# A nanobody on a UspA domain-containing protein: reading the interface one mutation at a time

The target is a UspA domain-containing protein from Alphaproteobacteria; the sequence shown may be one domain of it. The binder is a nanobody of 120 residues, numbered sequentially along the chain.

Target sequence: MTSTVPGAGSGSDAVRRVYLVIVDETPESARALRFAARRALRTGADVHLLVLVPKGDFVTFGSVQATIEAEARDRAEMLASLAAGSLASESGLVPTISVKSGDGPTVVRHYLRDHPEVSALVIGAAGGPSPGPLASHFAAQAGTLPCVLMIVPGGADDARIDAVS

Starting nanobody sequence: QVQLVESGGGLVQPGGSLRLSCAASGFTVSSRIMSWVRQAPGEGFEWVSSIDKSGRTADGDSAKGRFTTSRDDAKNTLYLQMSNLQPEDTGVYYCATWSLPGGIFQLDSWGQGTQVTVSS

Everything below is computed: the structures are models, and each verdict comes from a structure prediction model's view of the interface, not from a laboratory assay.

In its modelled pose, the starting nanobody lies across target helix residues running from R73 to E90 and a neighboring strand, T96 to V99. From CDR1, I33 packs against the target's E77 and M78. From CDR2, K53 forms salt bridges with the target's acidic D74 and E77, S50 hydrogen-bonds to S81 and touches M78, D52 also rests on M78, and A58 meets L82. Framework residue W47 packs on L82 and G85, and its backbone hydrogen-bonds to S89. From CDR3, W98 covers S81 and I97, while F105 sits among E77, A80, S81, I97 and V99 and pairs backbone to backbone with I97.

Each variant below is compared with the parent sequence, meaning the best design so far. Try to answer each question before reading on.

## 1. K53R

The binder's K53, in CDR2, becomes arginine. Does exchanging one positive side chain for another matter?

Prediction: predicted binding is improved, and R53 enters the parent sequence. K53 packs on the target's D74 and forms salt bridges with D74 and E77. R53 keeps all of this, and its backbone adds a hydrogen bond to D74. That extra bond, on top of a preserved positive charge, is a likely reason for the gain. The binder's own D52 now lies close to D74, acid near acid.

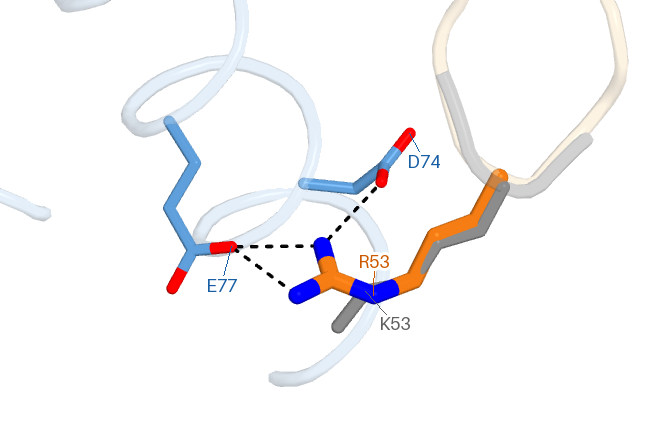
K53R on the nanobody, with the old side chain in gray, the new one in orange and the target's D74 and E77 in blue. Only one of the repeated predictions is pictured each time, with dashes for its possible hydrogen bonds; some don't hold up in repeat predictions, and the text doesn't count them.

## 2. D52S

Next door in CDR2, the binder's D52 becomes serine. What does trading a negative charge for a small polar group do?

Prediction: the variant does better than its parent, with predicted binding improved, so S52 is carried forward. D52 packs on the target's D74 and M78, but its negative charge sits near that of D74. S52 still packs on M78 and hydrogen-bonds to D74. Relief from the repulsion between two acids probably contributes.

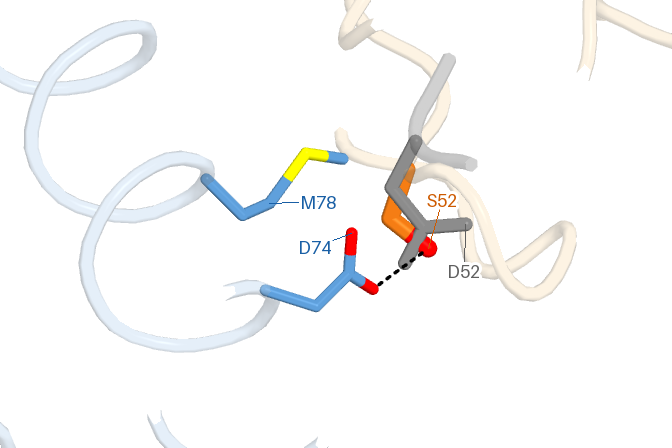
D52S on the nanobody, with the target's D74 and M78.

## 3. Q106R

The binder's Q106, in CDR3 right after F105, becomes arginine. Can a long, charged side chain be accommodated here?

Prediction: predicted binding is greatly reduced, and the parent sequence keeps Q106. Neither Q106 nor R106 makes a steady contact with the target, so the contacts do not explain the size of the drop. An indirect effect on the CDR3 loop is possible, but nothing in the model shows it.

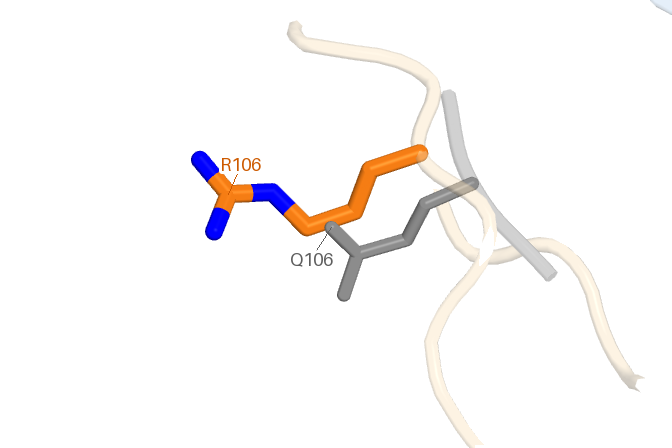
Q106R on the nanobody, where no target residue is close enough to be drawn.

## 4. R32K

In CDR1, beside I33, the binder's R32 becomes lysine. Does this conservative swap register at all?

Prediction: it does, and predicted binding is improved; K32 joins the parent sequence. The reason is not visible, because neither R32 nor K32 holds a steady contact with the target. The positive charge is retained, so charge alone does not account for the change either.

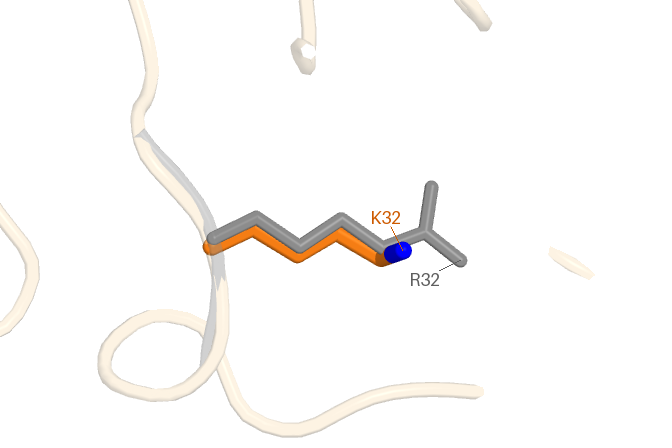
R32K on the nanobody, where no target residue is close enough to be drawn.

## 5. R56N

The binder's R56, in CDR2, becomes asparagine. What follows when a long positive side chain is replaced by a shorter neutral one?

Prediction: predicted binding is essentially unchanged, and R56 stays. R56 packs on the target's R75, yet the two carry the same charge. N56 gives up that contact and makes only slight contact with M78. A modest packing contact and an unfavorable charge pairing disappear together, which may be why the balance hardly moves.

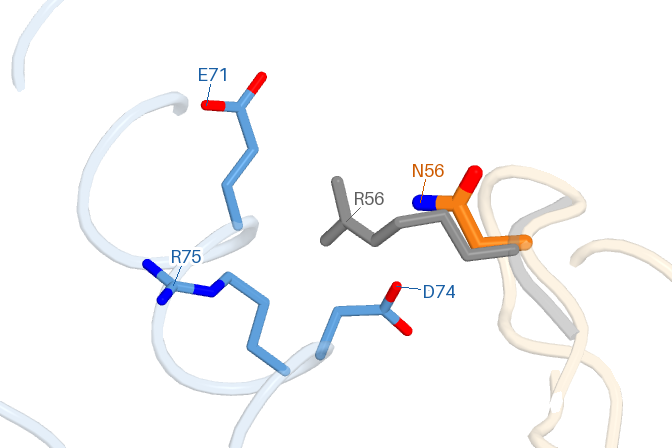
R56N on the nanobody, with the target's E71, D74 and R75.

## 6. F105Y

In CDR3, the binder's F105 becomes tyrosine, which keeps the aromatic ring and adds a hydroxyl. Is the ring enough?

Prediction: no; predicted binding is greatly reduced, and F105 is retained. In the parent sequence, F105 packs on the target's E77, A80, S81, I97 and V99, and its backbone pairs with that of I97. With Y105 the model no longer settles on a trustworthy pose, so no new contacts can be read. One plausible inference is that the added polar group is poorly suited to a spot lined partly by A80, I97 and V99.

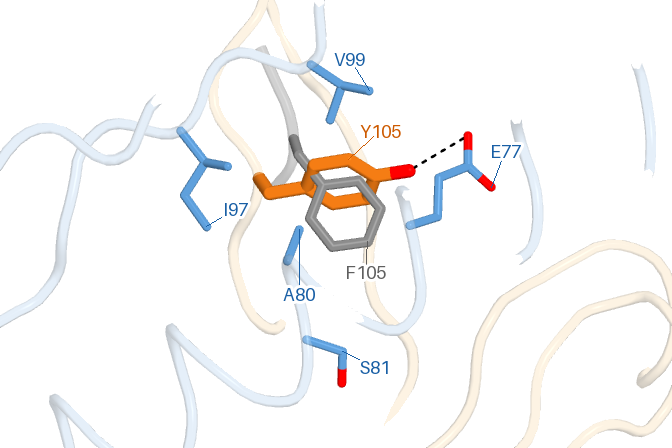
F105Y on the nanobody, with the target's E77, A80, S81, I97 and V99.

## 7. R56Y

Back in CDR2, the binder's R56 becomes tyrosine. Does a large aromatic side chain find more to hold?

Prediction: predicted binding stays about where it was, and the parent sequence is kept. R56 packs on the target's R75 despite their like charges; Y56 packs on M78 instead. One contact replaces another, with no apparent net benefit.

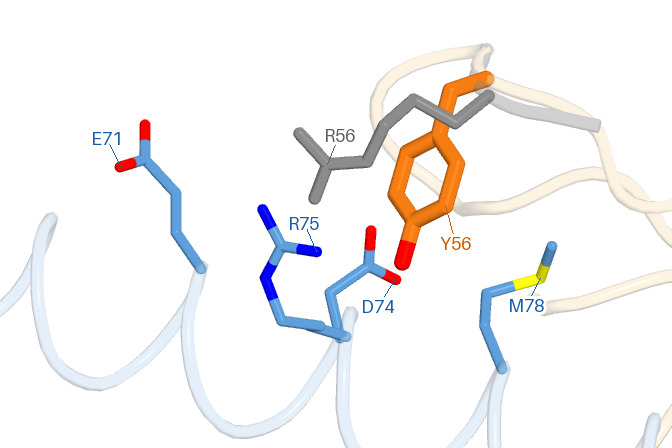
R56Y on the nanobody, with the target's E71, D74, R75 and M78.

## 8. R53Y, R56S and I104M

Three mutations arrive together: R53Y and R56S in CDR2, and I104M in CDR3. How does the combination fare?

Prediction: predicted binding is greatly reduced, and none of the three is kept. In the parent sequence, R53 holds the target's D74 and E77 through salt bridges, R56 packs on R75, and I104 makes slight contact with I97 and S98. The variant has no reliable pose to compare. Losing the positive charge at position 53 is a reasonable suspect, but this trial cannot separate the three mutations.

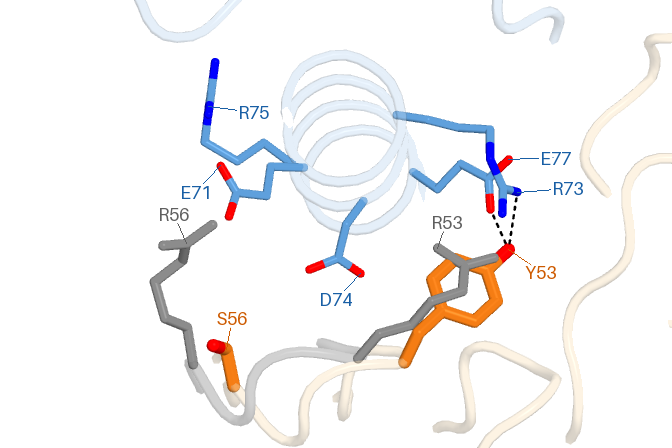
R53Y and R56S on the nanobody, with the target's E71, R73, D74, R75 and E77.

## 9. R56D

The binder's R56 becomes aspartate, reversing its charge. Is the target sensitive to the sign of the charge here?

Prediction: apparently not, as predicted binding is unchanged and R56 remains. The contact with the target's R75 goes, like charges included, and D56 only grazes M78. Elsewhere, A58 no longer packs on L82, nor W98 on A84. The even result suggests that side chains at position 56 contribute little by themselves.

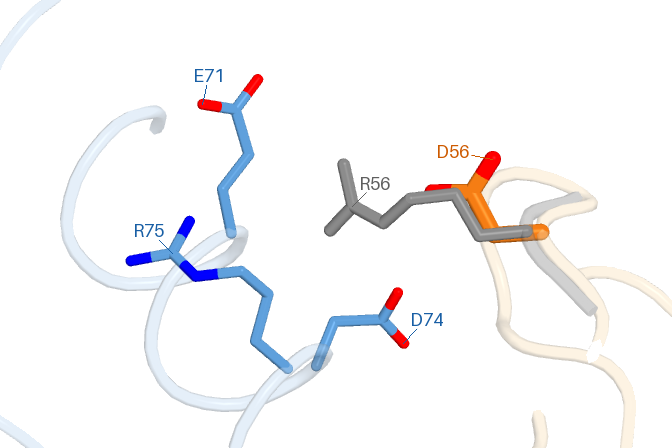
R56D on the nanobody, with the target's E71, D74 and R75.

## 10. T57V

The binder's T57, also in CDR2, becomes valine, similar in size but without the hydroxyl. Does a greasier side chain gain anything?

Prediction: predicted binding is much the same, and T57 stays. Both T57 and V57 make only marginal contact with the target's M78. The neighboring R56 loses its packing on R75, along with the like-charge proximity. A residue so lightly engaged probably has little influence.

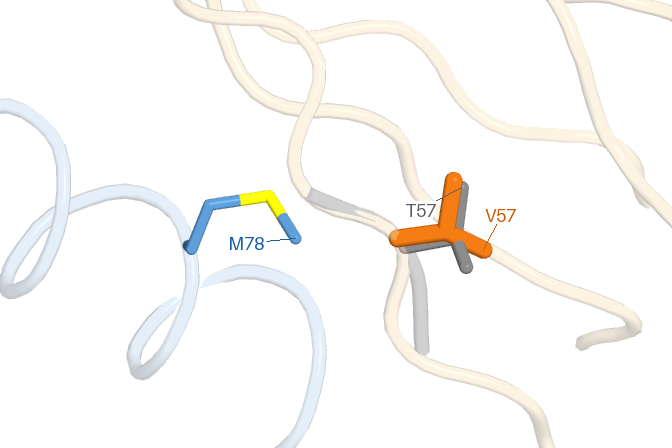
T57V on the nanobody, with the target's M78.

## 11. R53W

The binder's R53 becomes tryptophan. Can a broad aromatic surface stand in for a positive charge?

Prediction: it cannot, according to the model: predicted binding is greatly reduced, and R53 is kept. W53 still packs on the target's D74, retains the backbone hydrogen bond to it, and adds packing on A70. What vanishes is the pair of salt bridges with D74 and E77. The lost charge is the likely cause, since the other contacts survive.

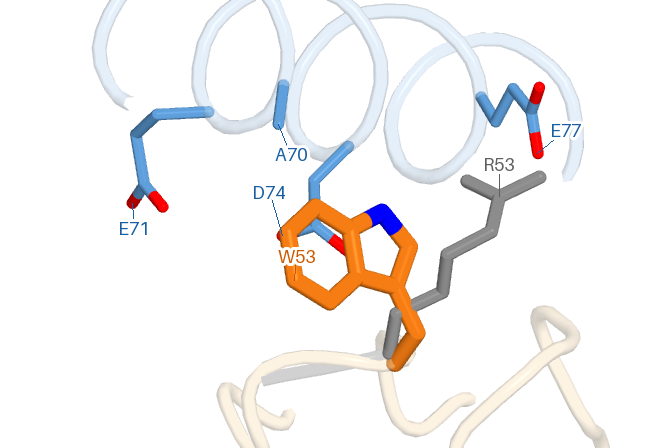
R53W on the nanobody, with the target's A70, E71, D74 and E77.

## 12. A58Y, I104E and F105L

Three mutations again come as a set: A58Y in CDR2, and I104E and F105L in CDR3. What becomes of the interface?

Prediction: predicted binding is greatly reduced, and the parent sequence stands. There, A58 packs on the target's L82, I104 lightly touches I97 and S98, and F105 fills its site around A80, I97 and V99. No dependable pose emerges for the variant. The loss of the aromatic ring at position 105 may matter, but the blame cannot be divided among the three.

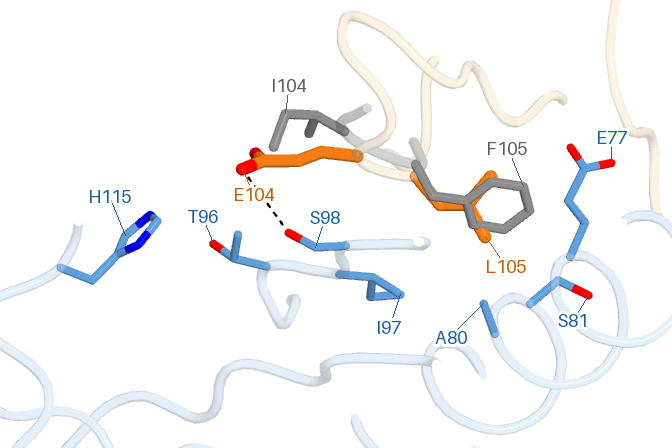
I104E and F105L on the nanobody, with the target's E77, A80, S81, T96, I97, S98 and H115.

## 13. S52D

The binder's S52, in CDR2, becomes aspartate. How does a negative charge fare here, now that R53 and K32 are in place?

Prediction: predicted binding is reduced, so S52 stays. D52 still packs on the target's M78, but the hydrogen bond from S52 to D74 gives way to two like charges close together. R53 also loses its backbone hydrogen bond to D74, and R56 its contact with R75. Repulsion between the acids is the simplest reading.

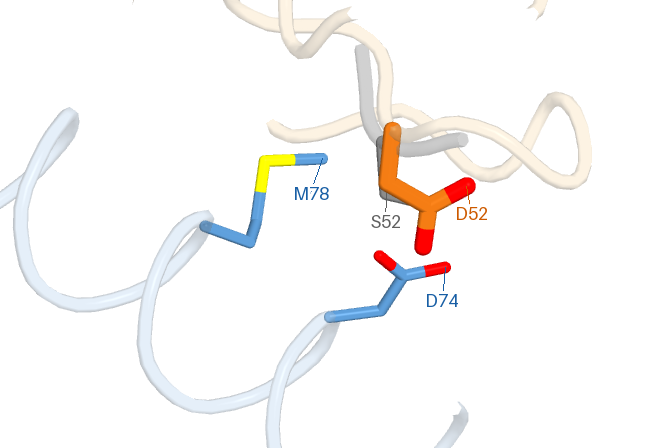
S52D on the nanobody, with the target's D74 and M78.

## 14. R56N, L100I and P101I

R56N returns, now with two CDR3 mutations, L100I and P101I. Does the company change the answer?

Prediction: predicted binding is improved, and all three mutations enter the parent sequence. The contacts look thinner, if anything. N56 only brushes the target's M78, I100 trades L100's packing on V99 for slight contact with R73 and E77, and A58 lets go of L82. Position 101 has no steady contact before or after. R56N alone changed nothing, so the gain seems to need L100I, P101I or both, for a reason the contacts do not reveal.

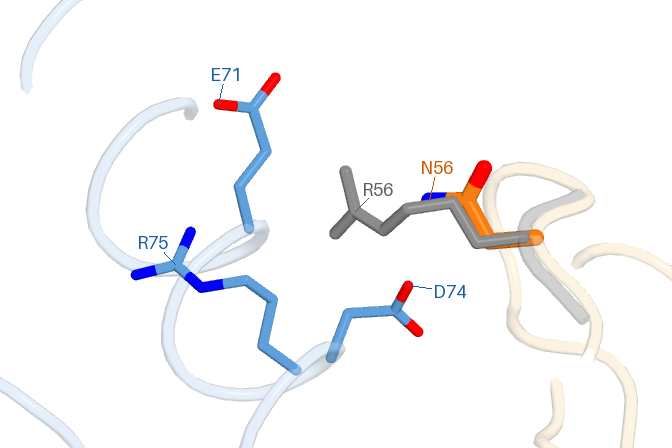
R56N on the nanobody, with the target's E71, D74 and R75.

## 15. I33H

In CDR1, the binder's I33 becomes histidine. Can a polar ring replace an apolar side chain?

Prediction: predicted binding is reduced, and I33 is retained. H33 still packs on the target's E77 and M78 and even adds a hydrogen bond to S81. But the whole pose shifts. W47 loses its backbone bond to S89, S52 its packing on M78, and R53 its backbone bond to D74, while S54 and A58 pick up new contacts. The local gain probably does not repay the disturbance around it.

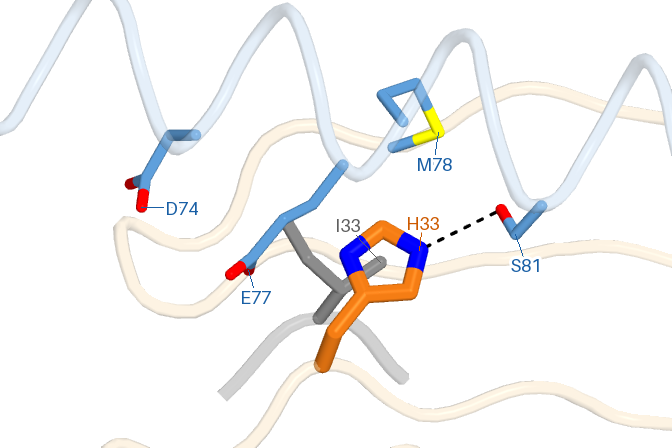
I33H on the nanobody, with the target's D74, E77, M78 and S81.

## 16. I104Y

In CDR3, the binder's I104 becomes tyrosine. Does a larger side chain with a hydroxyl help at this edge?

Prediction: predicted binding is unchanged, and I104 stays. Both residues pack on the target's T96, and Y104 adds a hydrogen bond to H115. Meanwhile, the binder's D61 no longer sits near the like-charged E90. Neither change appears to carry much weight.

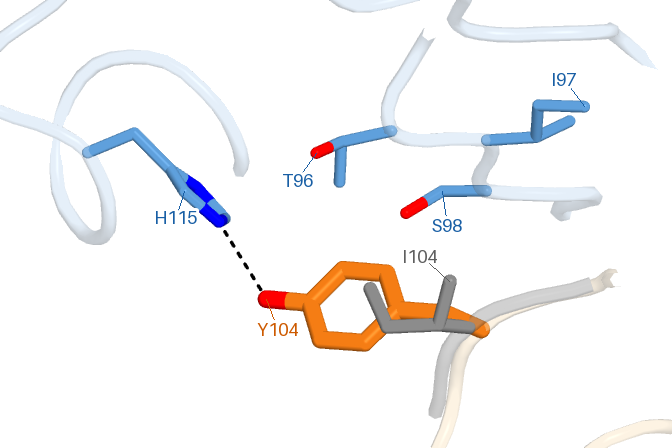
I104Y on the nanobody, with the target's T96, I97, S98 and H115.

## The best design and what this target wants

The overall best is the variant with R56N, L100I and P101I, built on K53R, D52S and R32K. Its predicted binding is far better than the starting design's, and its modelled interface is confident.

Final nanobody sequence: QVQLVESGGGLVQPGGSLRLSCAASGFTVSSKIMSWVRQAPGEGFEWVSSISRSGNTADGDSAKGRFTTSRDDAKNTLYLQMSNLQPEDTGVYYCATWSIIGGIFQLDSWGQGTQVTVSS

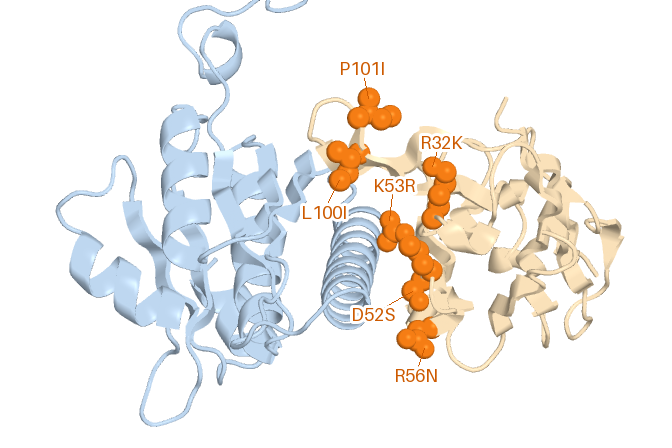
The whole final complex, with the target in pale blue, the nanobody in pale orange and the side chains that differ from the start as orange spheres.

The predictions favor a positive side chain at position 53, facing the target's D74 and E77. Arginine ranks above lysine, and tryptophan fails despite keeping other contacts. At position 52 they favor a small, polar, uncharged residue: serine gains over aspartate, and restoring aspartate costs predicted binding.

Position 105 calls for phenylalanine. Tyrosine alone is strongly disfavored, while leucine was tried only in company. At position 33, apolar isoleucine is preferred to histidine. W47, S50 and W98 also hold the modelled interface, but were never varied.

Position 56 tolerates asparagine, tyrosine or aspartate with little effect, so it is a poor place to seek large gains. Position 104 accepts tyrosine without benefit; methionine and glutamate there appeared only in failing combinations. Isoleucines at 100 and 101 are favored as a set with N56, their separate shares unknown.

The main things to avoid are a negative charge beside D74, loss of the positive charge at 53, and a polar addition to F105. Q106R deserves caution too: like the helpful R32K, it shows that residues without steady target contacts can still shift the prediction.